# Side-chain replacements in a minibinder for the cyclin-dependent kinases regulatory subunit

The target is the eukaryotic cyclin-dependent kinases regulatory subunit.

Target sequence: MSARQIYYSDKYFDEDFEYRHVMLPKDIAKMVPKNHLMSEAEWRSIGVQQSHGWIHYMKHEPEPHILLFRRKVTGQ

Starting binder: RKEIMRAYREQMQSIIKEAKRQGNSKGSLDFARALIAYFEYILVMDEPGDYAKKFRELMERYASEIAEKFSPSIAEKIFAAQQEALEALQ

The predicted pose of the binder on its target:
Amino acid sequence: MSARQIYYSDKYFDEDFEYRHVMLPKDIAKMVPKNHLMSEAEWRSIGVQQSHGWIHYMKHEPEPHILLFRRKVTGQ
Amino acid sequence: RKEIMRAYREQMQSIIKEAKRQGNSKGSLDFARALIAYFEYILVMDEPGDYAKKFRELMERYASEIAEKFSPSIAEKIFAAQQEALEALQ
Repeated sequence: MSARQIYYSDKYFDEDFEYRHVMLPKDIAKMVPKNHLMSEAEWRSIGVQQSHGWIHYMKHEPEPHILLFRRKVTGQ
Repeated sequence: RKEIMRAYREQMQSIIKEAKRQGNSKGSLDFARALIAYFEYILVMDEPGDYAKKFRELMERYASEIAEKFSPSIAEKIFAAQQEALEALQ
């Protein structure tokens, strides 16, 4: 139940998606499931706070504390 | 240090765009995006220290996977971008 010190990167873009990564402190990183990508409810439950529509799209590599998110570019 | 991070991210995004045009797999492109995040982690979340040494260790850790997942031309561009970022950290 710890949500302290979650770091949210600046966004970066390609023509289809905006991207962001979120970096977790060690105690929160332990709660990341190792066998599937998290749903919005799941990543909110571990303390990640961001607007709707972000998709956790990258499998856990050896760096489970780094979550990769993307979302469709919404105009402009 | 923010400038180094921005420059690396921009270089990597350009490389990813070219890799996509060349038909590299979605998984390879996602891995390249992870490399951006790993670099930022060293600068922002990891313990203070010799950032150049830490990044060099990261580069060594993932060098073979980079060479495996991408064409030689794309892999060389990734290595060059990483080397440029490493030199800027020193």

Nothing here is measured: every structure and outcome is a computed prediction.

## Step 1: p.Asp30Phe/p.Arg33Ile

On the binder's second helix, Asp30 rests against target Tyr57, while Arg33 forms a salt bridge with target Asp14 and a hydrogen bond with Tyr19. What does making both hydrophobic do to affinity?

It reduces predicted affinity, so the starting design remains the current lead. Phe30 meets target Tyr57, Met58 and Arg70, and Ile33 meets Tyr12 and Tyr19, but this packing apparently cannot repay the lost polar bonds.

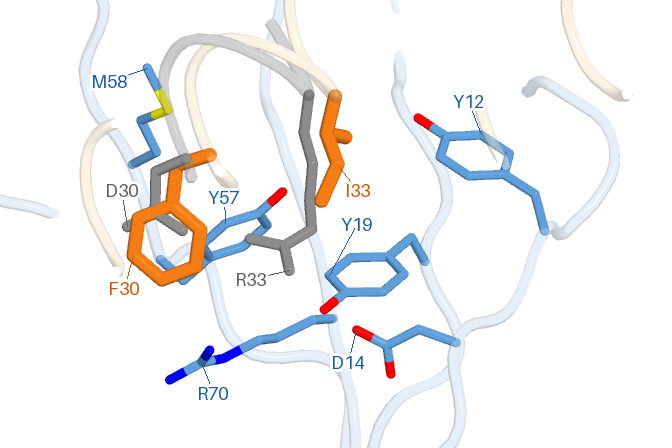
Binder p.Asp30Phe/p.Arg33Ile (old side chains gray, new orange) with target Tyr12, Asp14, Tyr19, Tyr57, Met58 and Arg70 (blue). Each close-up shows one of several predicted models, with close polar atoms joined by dashes; some don't hold up in repeat predictions, and the text doesn't count them.

## Step 2: p.Lys20Ile/p.Arg33Gln

Binder Lys20, on the first helix, pairs with target Asp16, as Arg33 does with Asp14. On a budget reserved for better binders, does neutralizing both qualify?

It doesn't; predicted binding falls sharply. The binder can no longer be placed reliably, perhaps because those charge pairs help orient it.

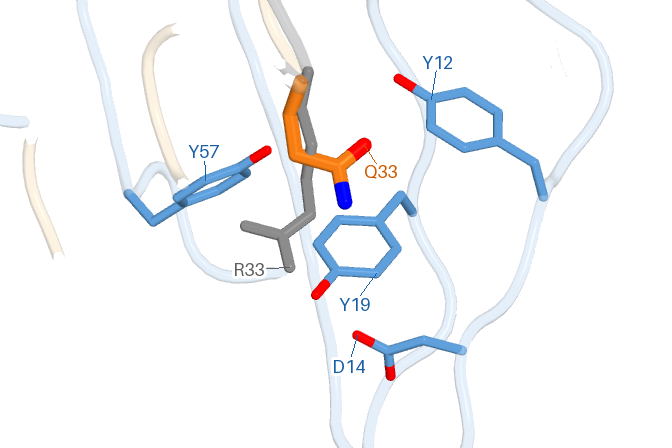
Binder p.Arg33Gln with target Tyr12, Asp14, Tyr19 and Tyr57.

## Step 3: p.Glu40Trp/p.Tyr41Ile

On the second helix, binder Glu40 hydrogen-bonds to target Tyr7 and His21, and Tyr41 lies against target Met23, His65 and Ile66. True or false: these replacements cost binding.

True, and the predicted loss is large, leaving the binder's position uncertain. Tryptophan's bulk and the missing glutamate hydrogen bonds are plausible causes, though either replacement could be responsible.

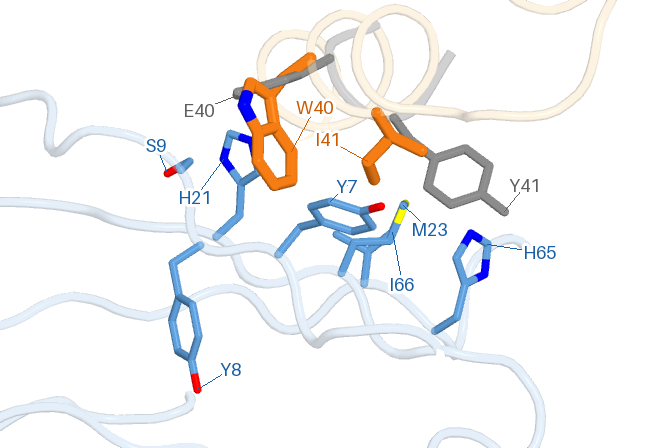
Binder p.Glu40Trp/p.Tyr41Ile with target Tyr7, His21, Met23, His65 and Ile66.

## Step 4: p.Glu68Ser

Binder Glu68, on the third helix, has no lasting contact with the target. Does serine weaken or strengthen the grip?

Neither: the modelled grip is essentially unchanged, and the current lead stays. Serine makes no steady contact either. Binder Glu40 loses its hydrogen bond to target Tyr7 and its contact with Met23, at no evident cost.

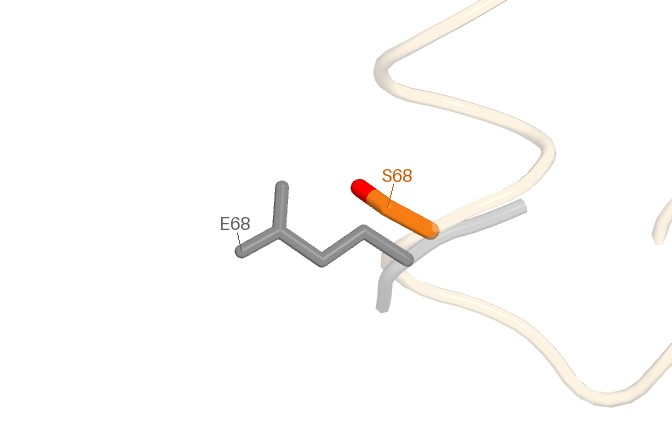
Binder p.Glu68Ser, with no target residue close enough to draw.

## Step 5: p.Lys26Asn/p.Arg33Glu/p.Ala34Ile

Along the second helix, binder Lys26 sits near the similarly charged target Arg70, Arg33 pairs with target Asp14, and Ala34 grazes target Met58 and Leu68. What do these three replacements do to affinity?

They greatly reduce it in the prediction, and no dependable complex emerges. Glu33 may repel target Asp14 and Ile34 may crowd the interface, outweighing any relief from removing the lysine.

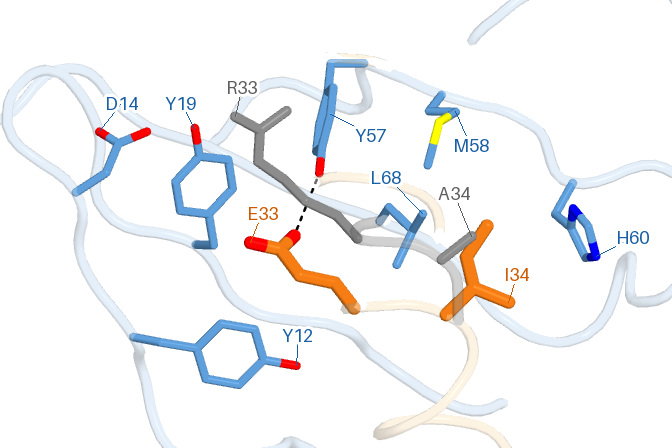
Binder p.Arg33Glu/p.Ala34Ile with target Asp14, Tyr19, Met58 and Leu68.

## Step 6: p.Tyr38Gly

Binder Tyr38, on the second helix, leans on target Glu63 and Ile66. If only improvements are worth paying for, does removing its side chain qualify?

It doesn't; predicted binding is flat, so tyrosine stays. Glycine only brushes those residues, and binder Arg61 loses its salt bridge to target Glu63. New contacts may compensate: binder Ala34 and Tyr62 reach target His60, and Ala37 reaches Ile66.

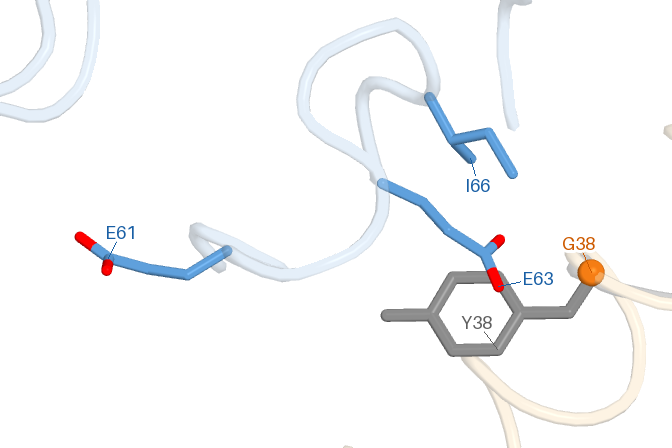
Binder p.Tyr38Gly with target Glu61, Glu63 and Ile66.

## Step 7: p.Phe31Leu/p.Ala37Leu

On the same helix, binder Phe31 skims target Met58, and Ala37 sits against target His21. True or false: leucine at both positions sacrifices binding.

True; predicted binding drops steeply, with no trustworthy placement of the binder. Leucine may be too large for alanine's space, although its effect cannot be separated from the loss of Phe31.

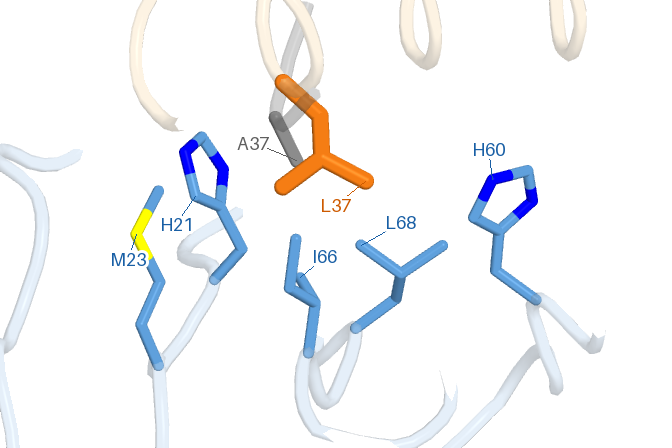
Binder p.Ala37Leu with target His21, Met23, His60, Ile66 and Leu68.

## Step 8: p.Gln13Leu

Binder Gln13, on the first helix, touches target Tyr12 and hydrogen-bonds to the backbone of target Phe13. Does leucine loosen or tighten the grip?

It tightens the predicted grip, and this design becomes the current lead. Leu13 gives up the hydrogen bond but stays against target Tyr12, whose aromatic ring probably suits a nonpolar partner better.

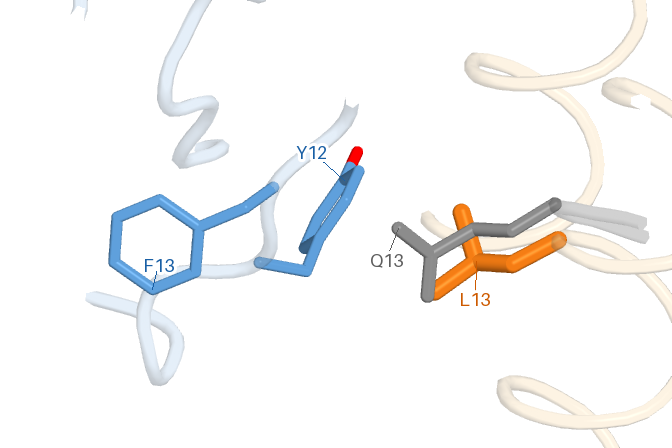
Binder p.Gln13Leu with target Tyr12 and Phe13.

## Step 9: p.Tyr38Gly

With Leu13 in place, binder Tyr38 contacts target His60, Glu63 and Ile66, hydrogen-bonding to the histidine. What does glycine do to affinity in this setting?

It leaves predicted affinity about where it is, and is not kept. The contacts shift as in step 6, again suggesting that neighbors can make up for the missing ring.

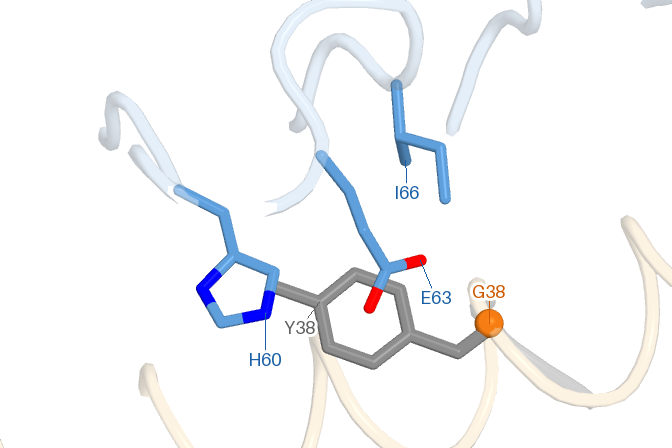
Binder p.Tyr38Gly with target His60, Glu63 and Ile66.

## Step 10: p.Asp30Glu/p.Phe31Tyr/p.Arg61Glu

In the current lead, Asp30 touches target Tyr57 and Met58, Phe31 touches target His60, and third-helix Arg61 pairs with target Glu63. Does this trio earn a place in the budget?

It doesn't; predicted binding is far weaker. Glu30 gains a salt bridge with target Arg70, but Tyr31 merely grazes target Met58, and the bridges to target Glu63 and Asp16 disappear. Those losses probably outweigh the gain.

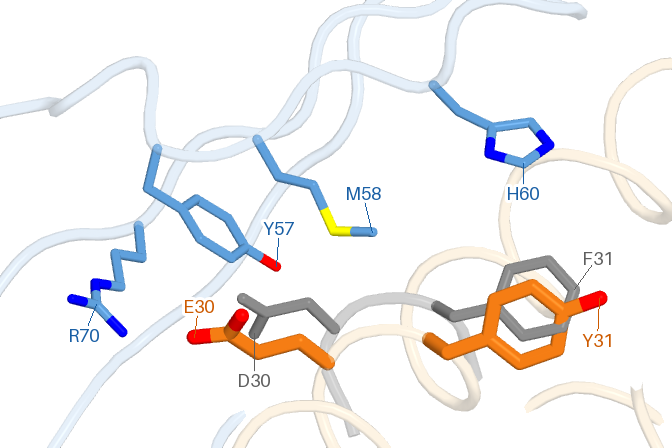
Binder p.Asp30Glu/p.Phe31Tyr with target Tyr57, Met58, His60 and Arg70.

## Step 11: p.Glu40Gln

Binder Glu40 hydrogen-bonds to target Tyr7 and His21 and rests against Tyr7 and Met23. True or false: swapping its acid for an amide costs binding.

True, predicted binding declines. Gln40 keeps target His21 and Met23 but lets go of Tyr7 entirely. Since the two side chains are similar in size, the charged carboxylate seems to be what matters.

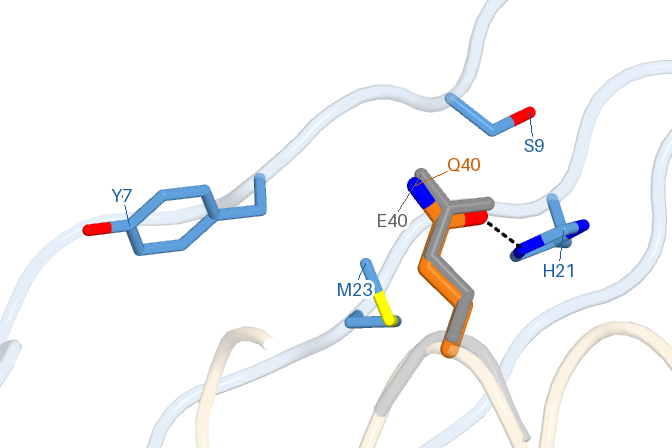
Binder p.Glu40Gln with target Tyr7, Ser9, His21 and Met23.

## Step 12: p.Tyr41Asp/p.Met45Glu

Binder Tyr41 covers target Met23, His65 and Ile66, while Met45, in the following loop, touches target Tyr7, Met23 and Pro25. Do two acids weaken or strengthen the grip?

They strengthen the modelled grip, and both join the current lead. Asp41 keeps tyrosine's three partners and adds a hydrogen bond to target His65, despite the negative Glu63 nearby. Glu45 has no steady contact. The new bond may help, but neither replacement is tested alone.

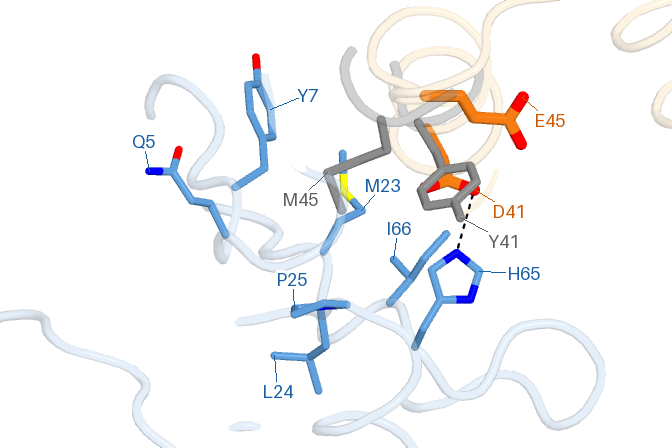
Binder p.Tyr41Asp/p.Met45Glu with target Tyr7, Met23, Pro25, His65 and Ile66.

## Step 13: p.Ser28Ala

Binder Ser28, on the second helix, has no regular partner on the target. What does alanine do to affinity?

Predicted affinity holds level, so serine stays. Alanine finds no partner either, which likely explains the indifference.

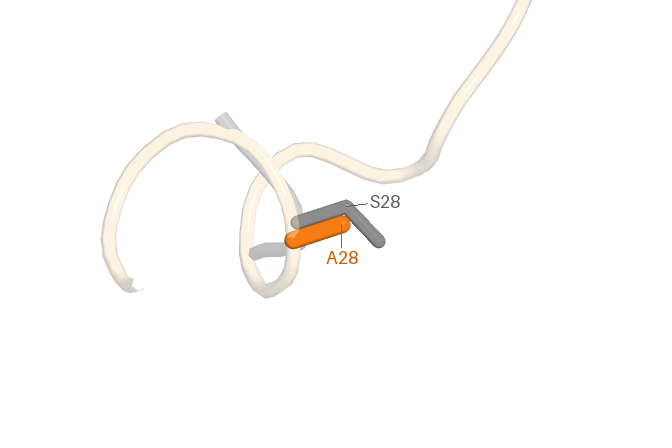
Binder p.Ser28Ala, with no target residue in drawing range.

## Step 14: p.Ala32Gly/p.Ser64Asp/p.Ser73Glu

Binder Ala32, Ser64 and Ser73 lie on the second, third and fourth helices, none steadily touching the target. Is this variant worth ordering for better binding?

It isn't; predicted binding goes down. The new residues also stay off the target, so contacts don't explain the result. Glycine might destabilize its helix.

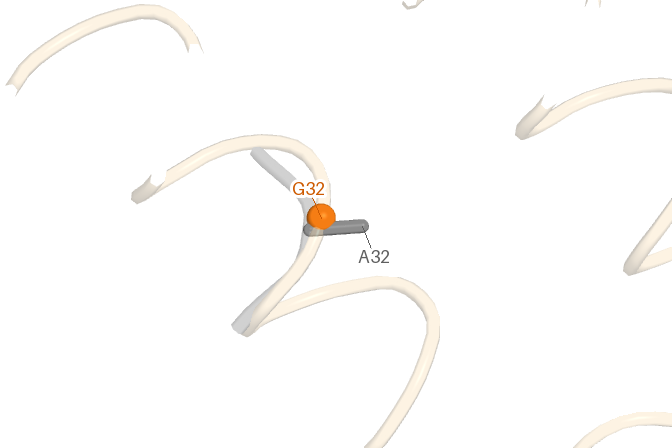
Binder p.Ala32Gly, with no target residue near enough to show.

## Step 15: p.Leu13Tyr/p.Tyr38Leu

Binder Leu13 rests on target Tyr12, and Tyr38 contacts target His60, Glu63 and Ile66. True or false: exchanging these side chains costs binding.

True, and heavily, according to the prediction. Tyr13 leaves target Tyr12 for Phe13 and Asp14, bonding to their backbone. Leu38 keeps its packing but cannot hydrogen-bond to target His60. Since glycine is tolerated at binder position 38 in earlier designs, Tyr13 is the likelier cause, though unproven.

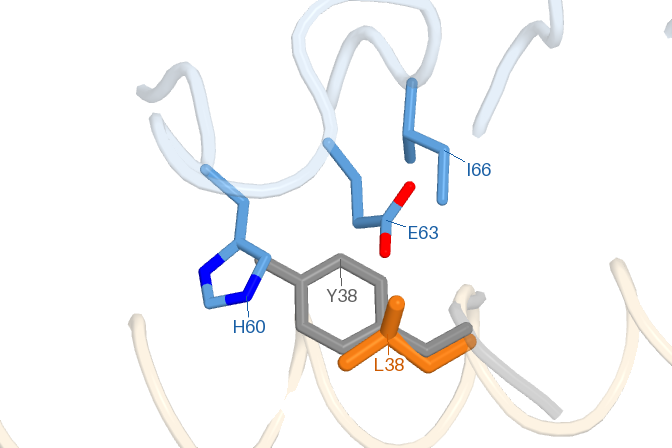
Binder p.Tyr38Leu with target His60, Glu63 and Ile66.

## Step 16: p.Tyr51Arg

Binder Tyr51, on the third helix, makes no persistent target contact. Does arginine loosen or tighten the hold?

Neither; the predicted hold is much the same, and the current lead stands. Arg51 also stays out of the interface, presumably leaving its charge nothing on the target to pair with.

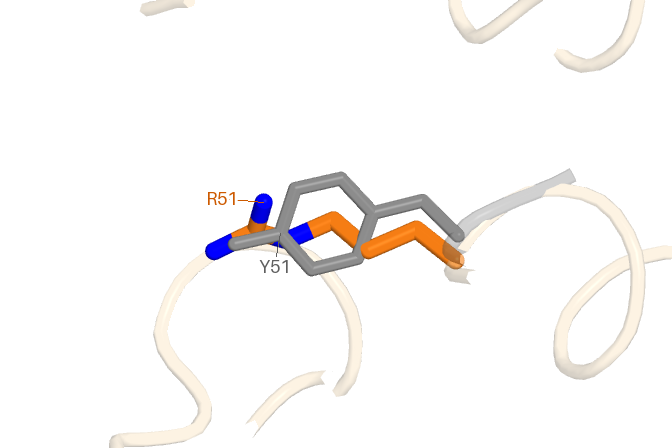
Binder p.Tyr51Arg, with no target residue close enough to appear.

## Step 17: p.Arg1Ser/p.Tyr51Arg/p.Tyr62His

The binder's N-terminal Arg1 and its Tyr51 lack steady target contacts, while third-helix Tyr62 touches target His60 and hydrogen-bonds to Glu63. What does replacing all three do to affinity?

It raises predicted affinity, and all three enter the current lead. Ser1 and Arg51 stay off the target and His62 only brushes target Pro62, so the contacts offer no explanation. Arg51 alone is neutral, which points to the other two or to the combination.

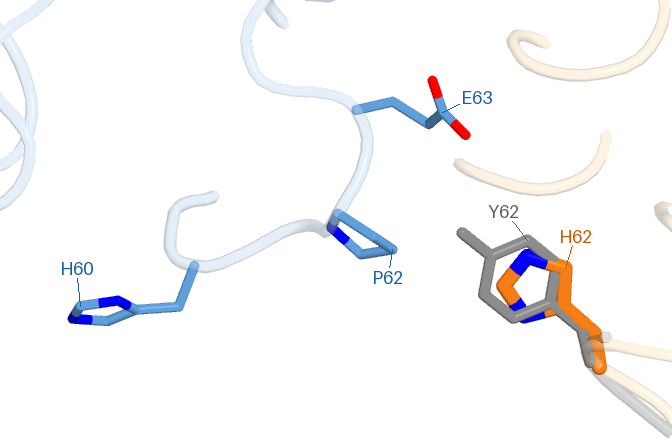
Binder p.Tyr62His with target His60, Pro62 and Glu63.

## Step 18: p.Gln22Arg

Binder Gln22, on the first helix, has no consistent target partner. Does arginine qualify as an improvement worth buying?

It doesn't; predicted binding is flat, so glutamine stays. Arg22 finds no partner, and a new salt bridge from binder Lys20 to target Asp14 brings no clear benefit.

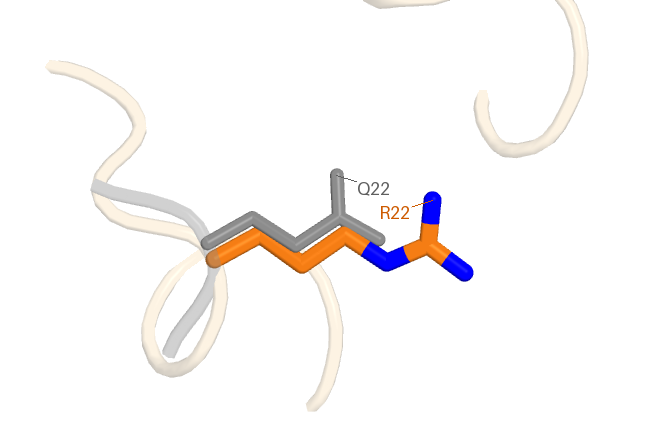
Binder p.Gln22Arg, with no target residue near enough to draw.

## What this target wants from a binder

The best design comes from step 17. It carries p.Arg1Ser/p.Gln13Leu/p.Tyr41Asp/p.Met45Glu/p.Tyr51Arg/p.Tyr62His and is predicted to bind far better than the start, with a confidently modelled interface.

Its sequence: SKEIMRAYREQMLSIIKEAKRQGNSKGSLDFARALIAYFEDILVEDEPGDRAKKFRELMERHASEIAEKFSPSIAEKIFAAQQEALEALQ

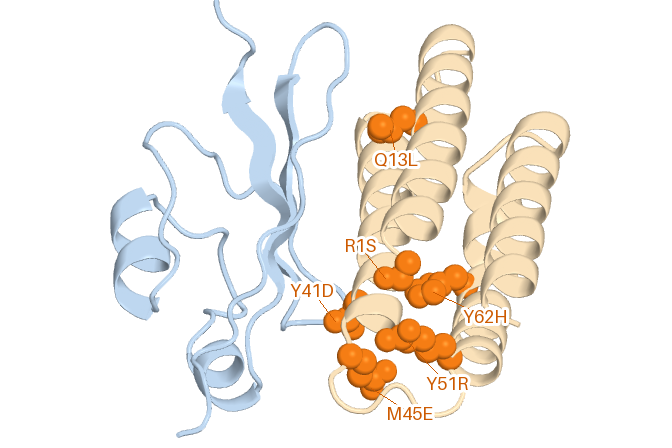
The whole final complex, with the target pale blue, the binder pale orange and the replaced side chains as orange spheres.

The predictions favor an interface built around the binder's second helix. Glutamate at position 40 bonds to target Tyr7 and His21, and even glutamine falls short. Aspartate at 41, introduced together with Glu45, bonds to target His65 while touching Met23 and Ile66. Binder Arg33 ends up against target Tyr12 and Tyr19, hydrogen-bonded to Tyr57. Every variant lacking it fares worse, though each carries other replacements too. Small alanines at binder positions 34 and 37 fit against target Met58 and His21, with Asp30 and Val44 adding packing on either side.

Beyond that helix, the predictions favor leucine at binder position 13 against target Tyr12. The best design also keeps positive charges at 20 and 61, facing target Asp16 and Glu63. Binder Tyr38 touches the target yet appears dispensable.

Judging from combined replacements, the changes to avoid are added bulk at binder positions 34, 37 and 40, and removing or reversing the positive charges at 20, 33 and 61. Single replacements away from the interface do little to predicted binding, while combinations there can still cost it.